Nanobody substitutions against IscA

The target is IscA from Actinomycetes, an iron-binding protein involved in iron-sulfur cluster assembly.

Target sequence: MLTIEPAAARAIVDLVASEGAAPEGGLRVQALAGSSPEQPMVTVSVSPSATEIDTVFVDEDTAARVFVDQATADVVDGRTLSLEEREPPRFAVR

Starting nanobody: QVQLVESGGGLAKPGGSLRLSCVATGTDISSFVSGWYRQAPGKDRELVAEIAFGRYKSYADSVKGRFTISRDDAKNAVYLQMSDLKSEDTAVYYCNIRPWAYIEPSRGGNDYWGQGTRVTVSS

Predicted structure:
Amino acid sequence: MLTIEPAAARAIVDLVASEGAAPEGGLRVQALAGSSPEQPMVTVSVSPSATEIDTVFVDEDTAARVFVDQATADVVDGRTLSLEEREPPRFAVR
Amino acid sequence: QVQLVESGGGLAKPGGSLRLSCVATGTDISSFVSGWYRQAPGKDRELVAEIAFGRYKSYADSVKGRFTISRDDAKNAVYLQMSDLKSEDTAVYYCNIRPWAYIEPSRGGNDYWGQGTRVTVSS
Repeated sequence: MLTIEPAAARAIVDLVASEGAAPEGGLRVQALAGSSPEQPMVTVSVSPSATEIDTVFVDEDTAARVFVDQATADVVDGRTLSLEEREPPRFAVR
Repeated sequence: QVQLVESGGGLAKPGGSLRLSCVATGTDISSFVSGWYRQAPGKDRELVAEIAFGRYKSYADSVKGRFTISRDDAKNAVYLQMSDLKSEDTAVYYCNIRPWAYIEPSRGGNDYWGQGTRVTVSS
């Protein structure tokens, strides 16, 4: 389970809408190849839909969607997706 | 080793135009928020423009409508087209890339900066 904090959920909804991917779109979180255990890295992007093999996390209040592949699902399990408030905002997996 | 090399600065007259370029090596900029900051003498460095996902763009209020940020992922480069230049645009302009997201324990540590390119706008 990935917990989505309210600020991150609102940012996801806004990004999906601005990219023209509403209502089925979501934030894709993906473990970046070549990162190290000392400096692990993830990337985010907007996807217009989940694939059949994605794990999908949904925020109950906003319906914000987060899509992850199987490998990334294990990496983010038990964590919280939050937003650092700056321009542009930066996502954090805690 | 990540390096950012800025170019395109120089002297311009008010109302003129310049195009700044920043070419990255050692990483793929498509995974980062790319941007331009500027620092005038005696001032703090401030955000001018940032771009991510190819479509997400954000501009400082003072440059909206005059500056355009763009990115060419194939050339691993980010650009700032500056138009209708004003004297208050005089500053050193820095290219920056930073991860759009991070996962602990790696907390936000990998911003990269160029050395800067000077822009001077004077009559």

The target's site includes strands around Val44 and Phe91, a loop at Pro88 and a helix bearing Glu19. The binder meets it mainly through CDR3 and CDR2. Numbering is sequential along each chain, with no antibody scheme. All structures and outcomes here are computed, so real binding may differ. Each trial alters the parent, meaning the best binder so far.

Trial 1. Is p.Asn110Tyr affinity-enhancing, affinity-reducing or neutral?

Prediction: Affinity-enhancing, and it is carried forward. In CDR3, Asn110 has no lasting target contact, whereas tyrosine grazes target Met41. Binder Tyr56 and Ala101 gain packing on target Pro89 and Thr43, respectively, while binder Arg55 leaves target Glu19. The benefit may come from the loops settling differently.

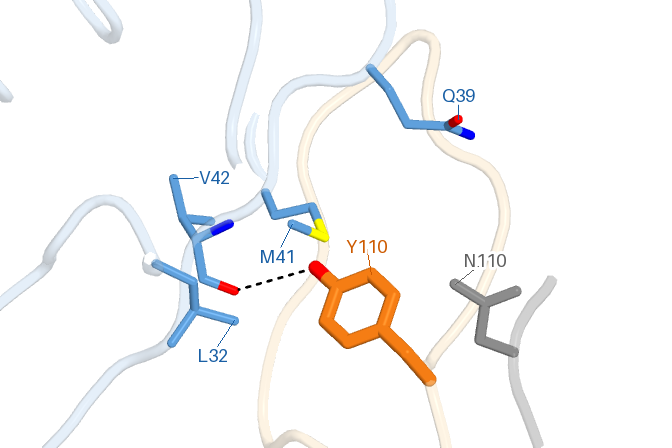
p.Asn110Tyr with target Leu32, Gln39, Met41 and Val42 (old side chain gray, new orange, target blue). In every panel, a dashed line is a polar contact in that particular model; the text follows the consensus of the predictions, so the two can differ.

Trial 2. Imagine the parent with p.Phe53Leu and p.Pro99Leu. How would its affinity compare?

Prediction: Lower, so the parent stays. In CDR2, leucine keeps Phe53's packing on target Leu15 and Val46. In CDR3, Pro99 brushes target Thr43 and Arg90, whereas leucine lies against Leu32, and binder Ala101 loses target Thr43. Removing proline may loosen the loop, but the two effects cannot be separated.

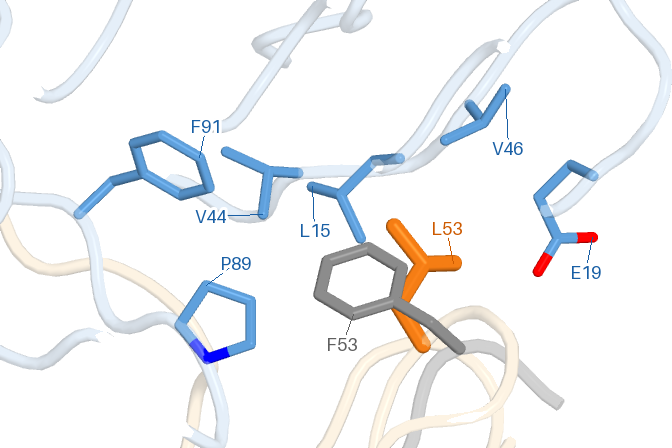
p.Phe53Leu with target Leu15, Val44 and Val46.

Trial 3. If the binder carried p.Arg55Phe and p.Ala101His, would it bind more strongly?

Prediction: No, it would weaken greatly, and both are discarded. In the parent, Arg55 in CDR2 hydrogen-bonds to target Ser18, and Ala101 in CDR3 nestles against target Thr43, Val44 and Phe91. The variant cannot be placed reliably. Histidine may crowd alanine's space, though either substitution could be responsible.

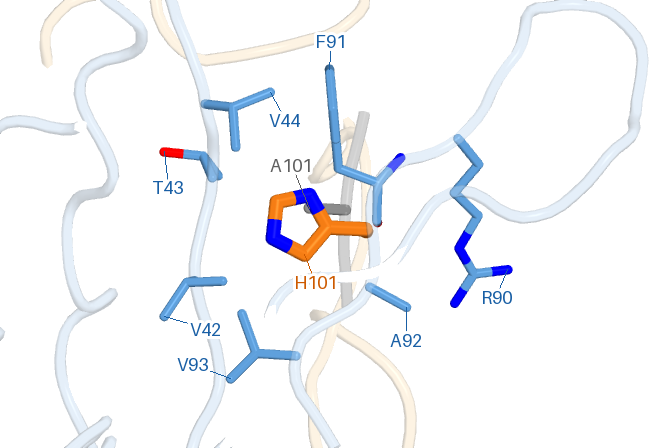
p.Ala101His with target Thr43, Val44 and Phe91.

Trial 4. How would you classify p.Phe53Asp together with p.Tyr102Leu?

Prediction: Strongly affinity-reducing, so the parent stays. No dependable binding mode emerges. Aspartate puts a charge where Phe53 meets the target's nonpolar Leu15 and Val46. Leucine removes the CDR3 ring that rests on target Arg90 and Ala92, at a residue whose backbone pairs with target Phe91 and Val93. Either could be costly.

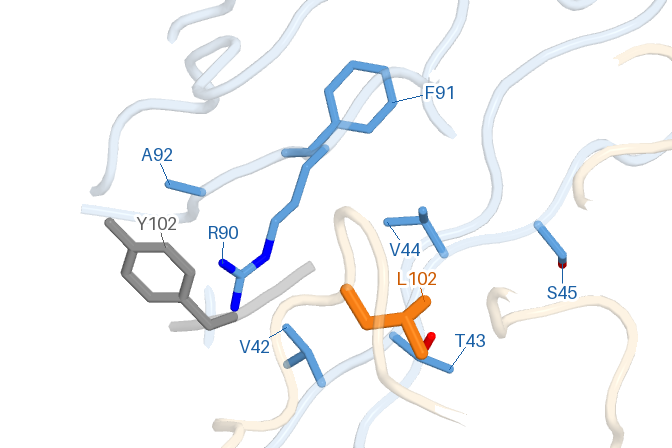
p.Tyr102Leu laid onto the parent's pose, with target Arg90, Phe91 and Ala92.

Trial 5. Suppose only p.Gly108Ser separates a binder from the parent. How would its affinity compare?

Prediction: Roughly unchanged, and it is not kept. Gly108 in CDR3 skims target Arg90, while serine finds no stable partner. Binder Trp100 gains a hydrogen bond to the target's Pro89 backbone. Binder Arg107 forms a salt bridge with target Glu84 but also nears the positive Arg90, so these effects may cancel.

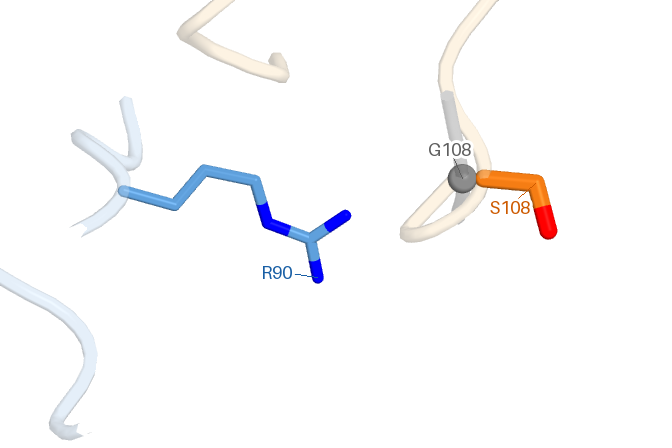
p.Gly108Ser with target Arg90.

Trial 6. Would p.Tyr56Met strengthen binding?

Prediction: No, it would weaken, and tyrosine stays. Tyr56 in CDR2 lies against target Glu87, Pro88 and Pro89. Methionine trades these for target Leu15, which binder Trp100 now also touches. Aromatic rings stack well on proline, and a flexible chain is probably a poor replacement.

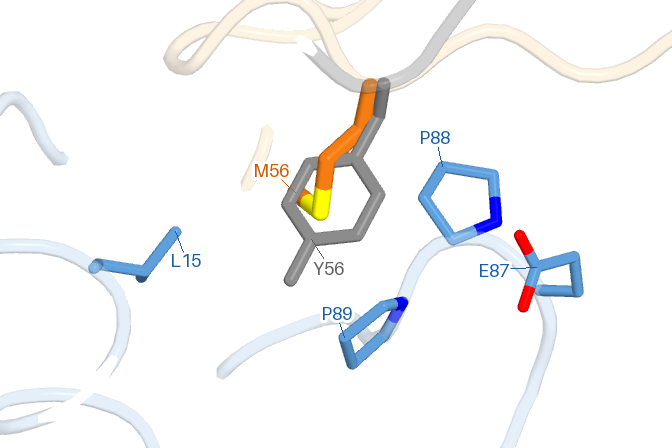
p.Tyr56Met with target Leu15, Glu87, Pro88 and Pro89.

Trial 7. Does p.Tyr56Trp enhance affinity, reduce it or leave it alone?

Prediction: Neutral, so the parent stays. Tryptophan retains target Pro88 and Pro89 and exchanges Glu87 for Leu15, while binder Phe53 picks up target Ser45. Another broad ring apparently covers the prolines about as well as tyrosine.

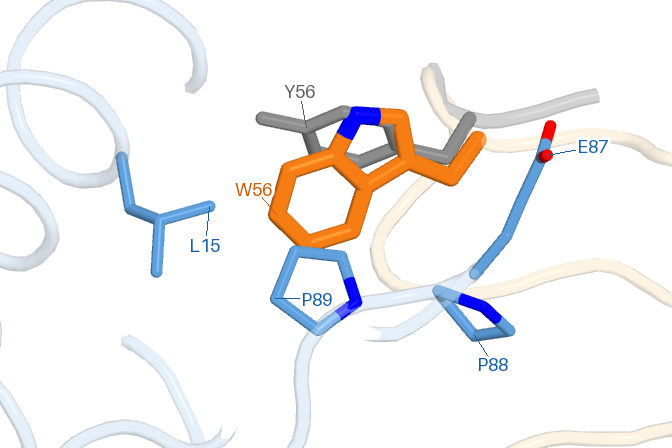
p.Tyr56Trp with target Leu15, Glu87, Pro88 and Pro89.

Trial 8. Imagine the parent with p.Glu104Gly. How would its affinity compare?

Prediction: Much lower, and it is discarded. Glu104 in CDR3 packs against target Arg94, and its backbone hydrogen-bonds to target Arg79 and Val93. With glycine, the complex has no trustworthy arrangement. Glycine could still make backbone bonds, so lost packing and added flexibility are likelier causes.

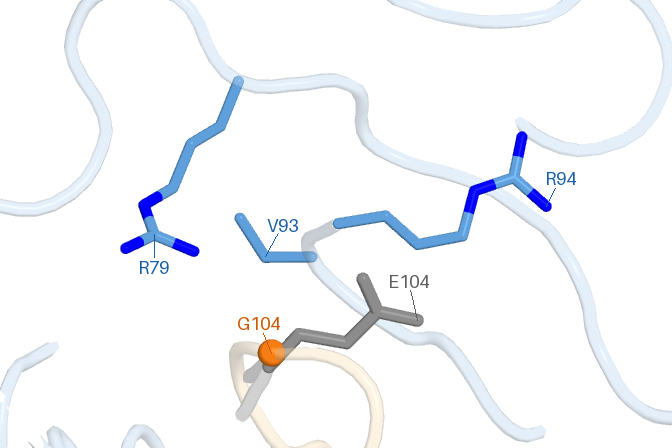
p.Glu104Gly with target Arg79, Val93 and Arg94.

Trial 9. If the binder carried p.Ala101Trp, would binding get stronger?

Prediction: No, it would weaken sharply, so alanine stays. Its methyl group fits against target Thr43, Val44 and Phe91, whereas the tryptophan variant finds no convincing fit. The space seems too tight for a ring, which would also explain trial 3.

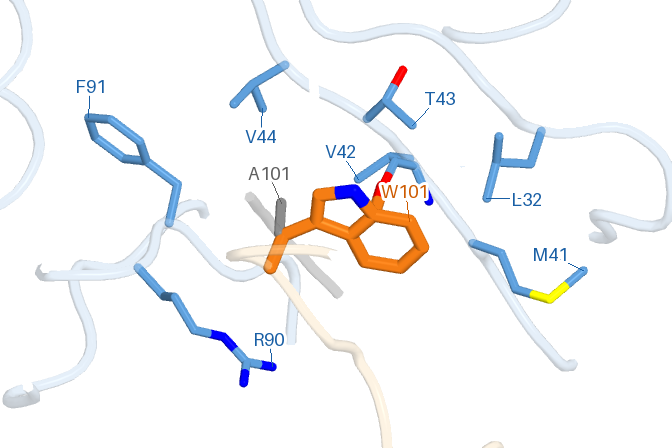
p.Ala101Trp with target Thr43, Val44 and Phe91.

Trial 10. Is p.Arg55Leu affinity-enhancing, affinity-reducing or neutral?

Prediction: Neutral, and it is not kept. Leucine gives up arginine's hydrogen bond and packing with target Ser18. Binder Trp100 gains target Leu15, and binder Arg107 approaches the like-charged target Arg90. The Ser18 bond appears dispensable, pointing further toward position 101 in trial 3.

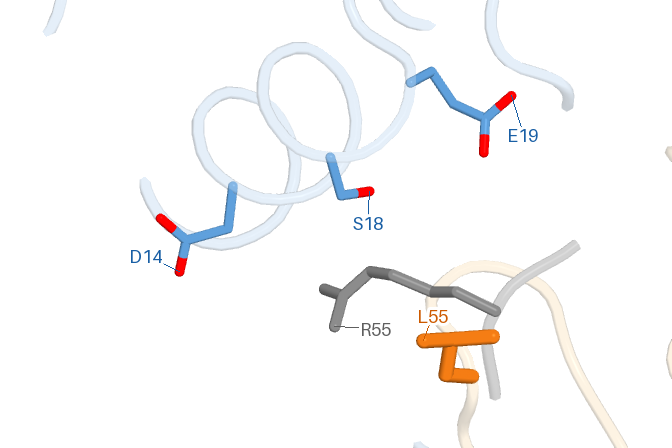
p.Arg55Leu with target Asp14, Ser18 and Glu19.

Trial 11. Picture the parent with p.Ser31Gly and p.Trp100Arg. How would its affinity compare?

Prediction: Higher, and both are carried forward. In CDR1, glycine keeps serine's backbone hydrogen bond to target Thr43. In CDR3, arginine preserves backbone pairing with target Phe91 and replaces tryptophan's Val44 packing with hydrogen bonds to target Thr43 and the backbone of Pro88 and Pro89. Binder Phe53 loses target Val46. Arginine suits backbone carbonyls, but this pair cannot assign credit.

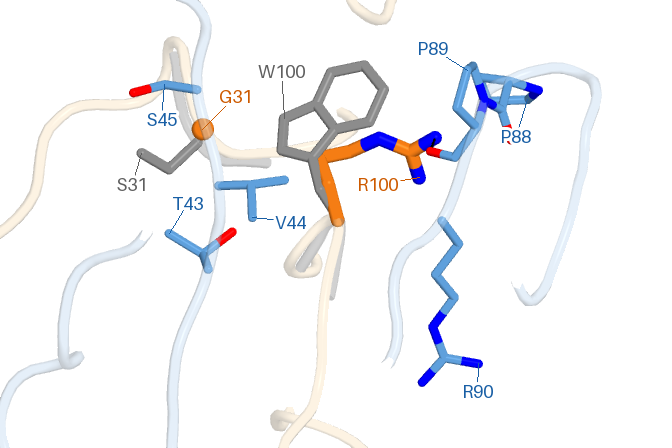
p.Trp100Arg and p.Ser31Gly with target Thr43, Val44, Pro88 and Pro89.

Trial 12. Would binding get stronger with p.Tyr56Glu?

Prediction: No, it would fall steeply, so tyrosine stays. The variant has no credible placement. Glutamate removes the ring from target Pro88 and Pro89 and may also be repelled by target Glu87.

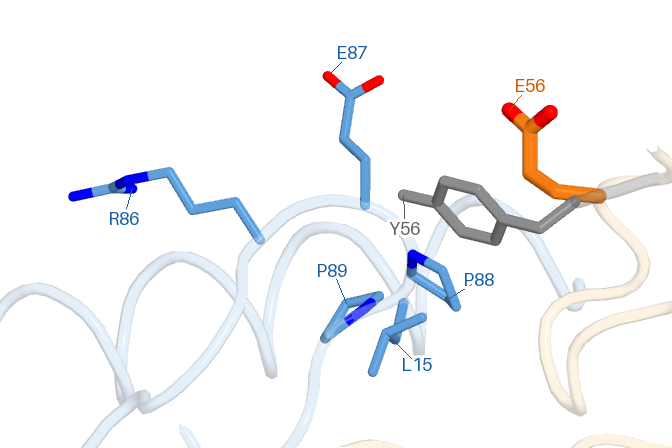
p.Tyr56Glu laid onto the parent's pose, with target Glu87, Pro88 and Pro89.

Trial 13. How would you classify p.Tyr56His together with p.Tyr112Leu?

Prediction: Affinity-reducing, and both are discarded. Histidine leaves the target's proline loop and only grazes Leu15, Ser18 and Glu19. In CDR3, leucine loses Tyr112's faint contact with target Ala33. Binder Pro99 and Arg100 lose target Leu32 and Thr43, respectively. Histidine may be too small and polar, though its effect is not isolated.

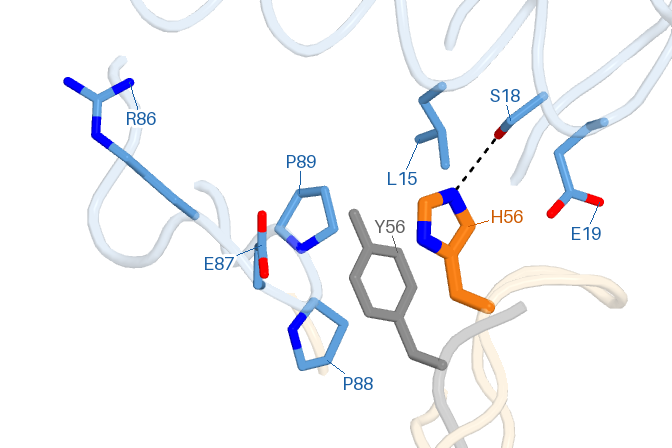
p.Tyr56His with target Leu15, Ser18, Glu19, Pro88 and Pro89.

Trial 14. Imagine the parent with p.Arg100Phe. How would its affinity compare?

Prediction: Lower, so arginine stays. Like the earlier tryptophan, phenylalanine packs on target Val44 and keeps backbone pairing with Phe91. The hydrogen bonds to target Thr43, Pro88 and Pro89 disappear, and binder Pro99 and Ala101 lose some packing. This suggests that arginine's polar contacts are worth more than a ring here.

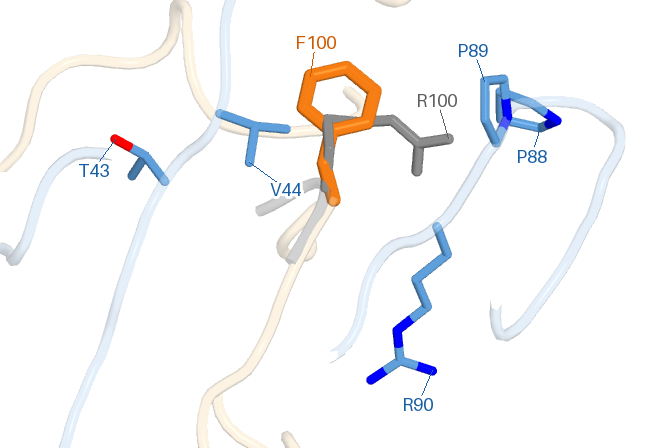
p.Arg100Phe with target Thr43, Val44, Pro88 and Pro89.

Trial 15. If the binder carried p.Ile103Asp, would it bind more strongly?

Prediction: No, it would weaken greatly, and isoleucine stays. Ile103 in CDR3 sits among target Pro40, Met41, Val42, Arg79 and Val93, while aspartate keeps only Pro40. Binder Ala101 shifts from target Thr43 to Val42, binder Tyr102 loses its hydrogen bond to target Glu84, and binder Tyr56 loses target Glu87. This largely nonpolar pocket probably resists a charge.

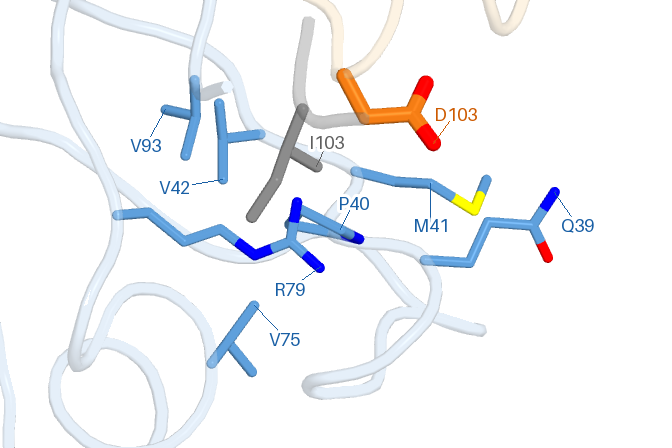
p.Ile103Asp with target Pro40, Met41, Val42, Arg79 and Val93.

Trial 16. Does p.Arg98Glu enhance affinity, reduce it or leave it alone?

Prediction: Affinity-enhancing, and it is carried forward. Neither side chain at this CDR3 position holds a target contact. Binder Gly54 gains a backbone hydrogen bond to target Glu19, but binder Gly31 and Arg100 lose theirs to target Thr43, and binder Tyr56 loses target Pro89. The contacts do not explain the gain.

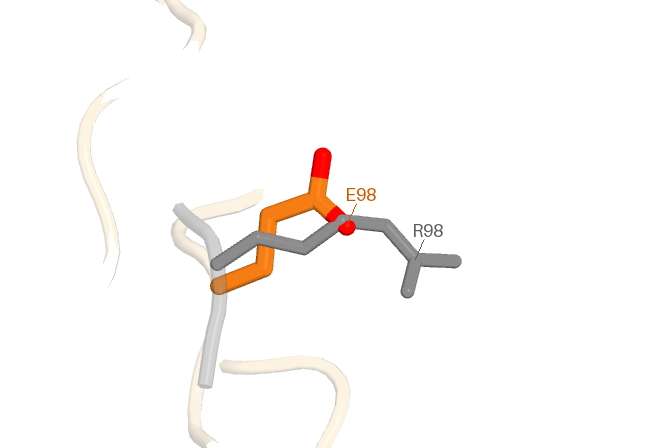
p.Arg98Glu, with no target residue near enough to draw.

Trial 17. Suppose the parent carries p.Tyr56Arg. How would its affinity compare?

Prediction: Much lower, so tyrosine stays. Arginine replaces packing on target Glu87 and Pro88 with a salt bridge to Glu87. Binder Gly31 regains target Thr43, while binder Gly54 and Pro99 lose target Glu19 and Thr43, respectively. A charge pair apparently cannot make up for the ring.

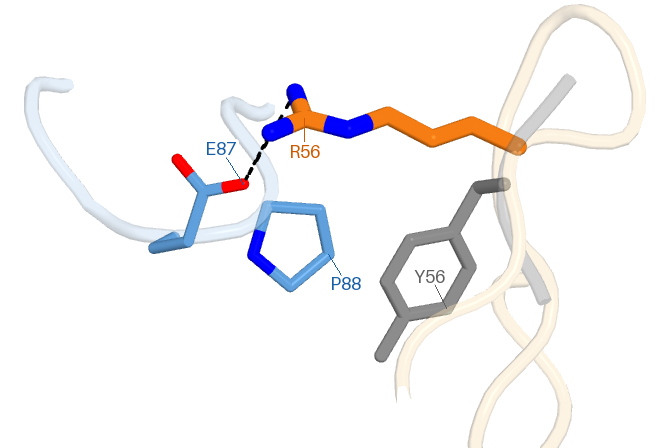
p.Tyr56Arg with target Glu87 and Pro88.

The best design overall comes from trial 16 and carries p.Ser31Gly, p.Arg98Glu, p.Trp100Arg and p.Asn110Tyr. It is predicted to bind far better than the starting nanobody, with a confidently modelled interface.

Final sequence: QVQLVESGGGLAKPGGSLRLSCVATGTDISGFVSGWYRQAPGKDRELVAEIAFGRYKSYADSVKGRFTISRDDAKNAVYLQMSDLKSEDTAVYYCNIEPRAYIEPSRGGYDYWGQGTRVTVSS

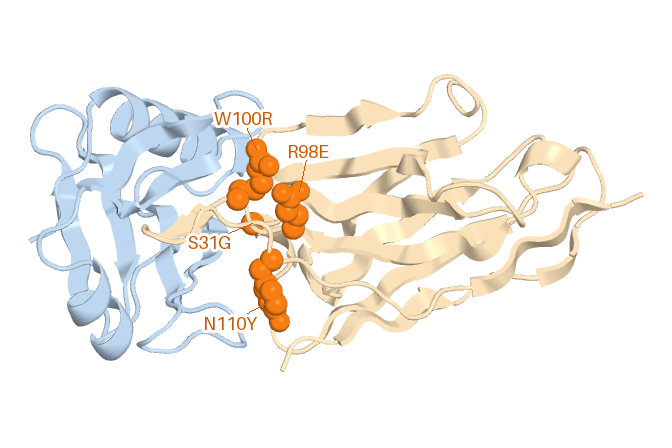
The final complex, with target pale blue, binder pale orange and side chains that differ from the start as orange spheres.

The predictions favor a CDR3 whose backbone pairs with target Phe91 and Val93. Along it, binder position 100 suits arginine, which reaches the target's Pro88 and Pro89 backbone and, in the final model, Glu85. Position 101 needs a small side chain, 103 a hydrophobic one, and 104 does better with glutamate than glycine. In CDR2, position 56 wants a large aromatic ring against target Pro88.

Tyr110 and Glu98 are also favored in the binder, for less clear reasons. Its Phe53, Pro99 and Tyr102 are worth retaining, though none is tested alone, while 55 and 108 tolerate the single substitutions tried. The predictions argue against bulk at 101, aspartate at 103, glycine at 104 and either charge at 56.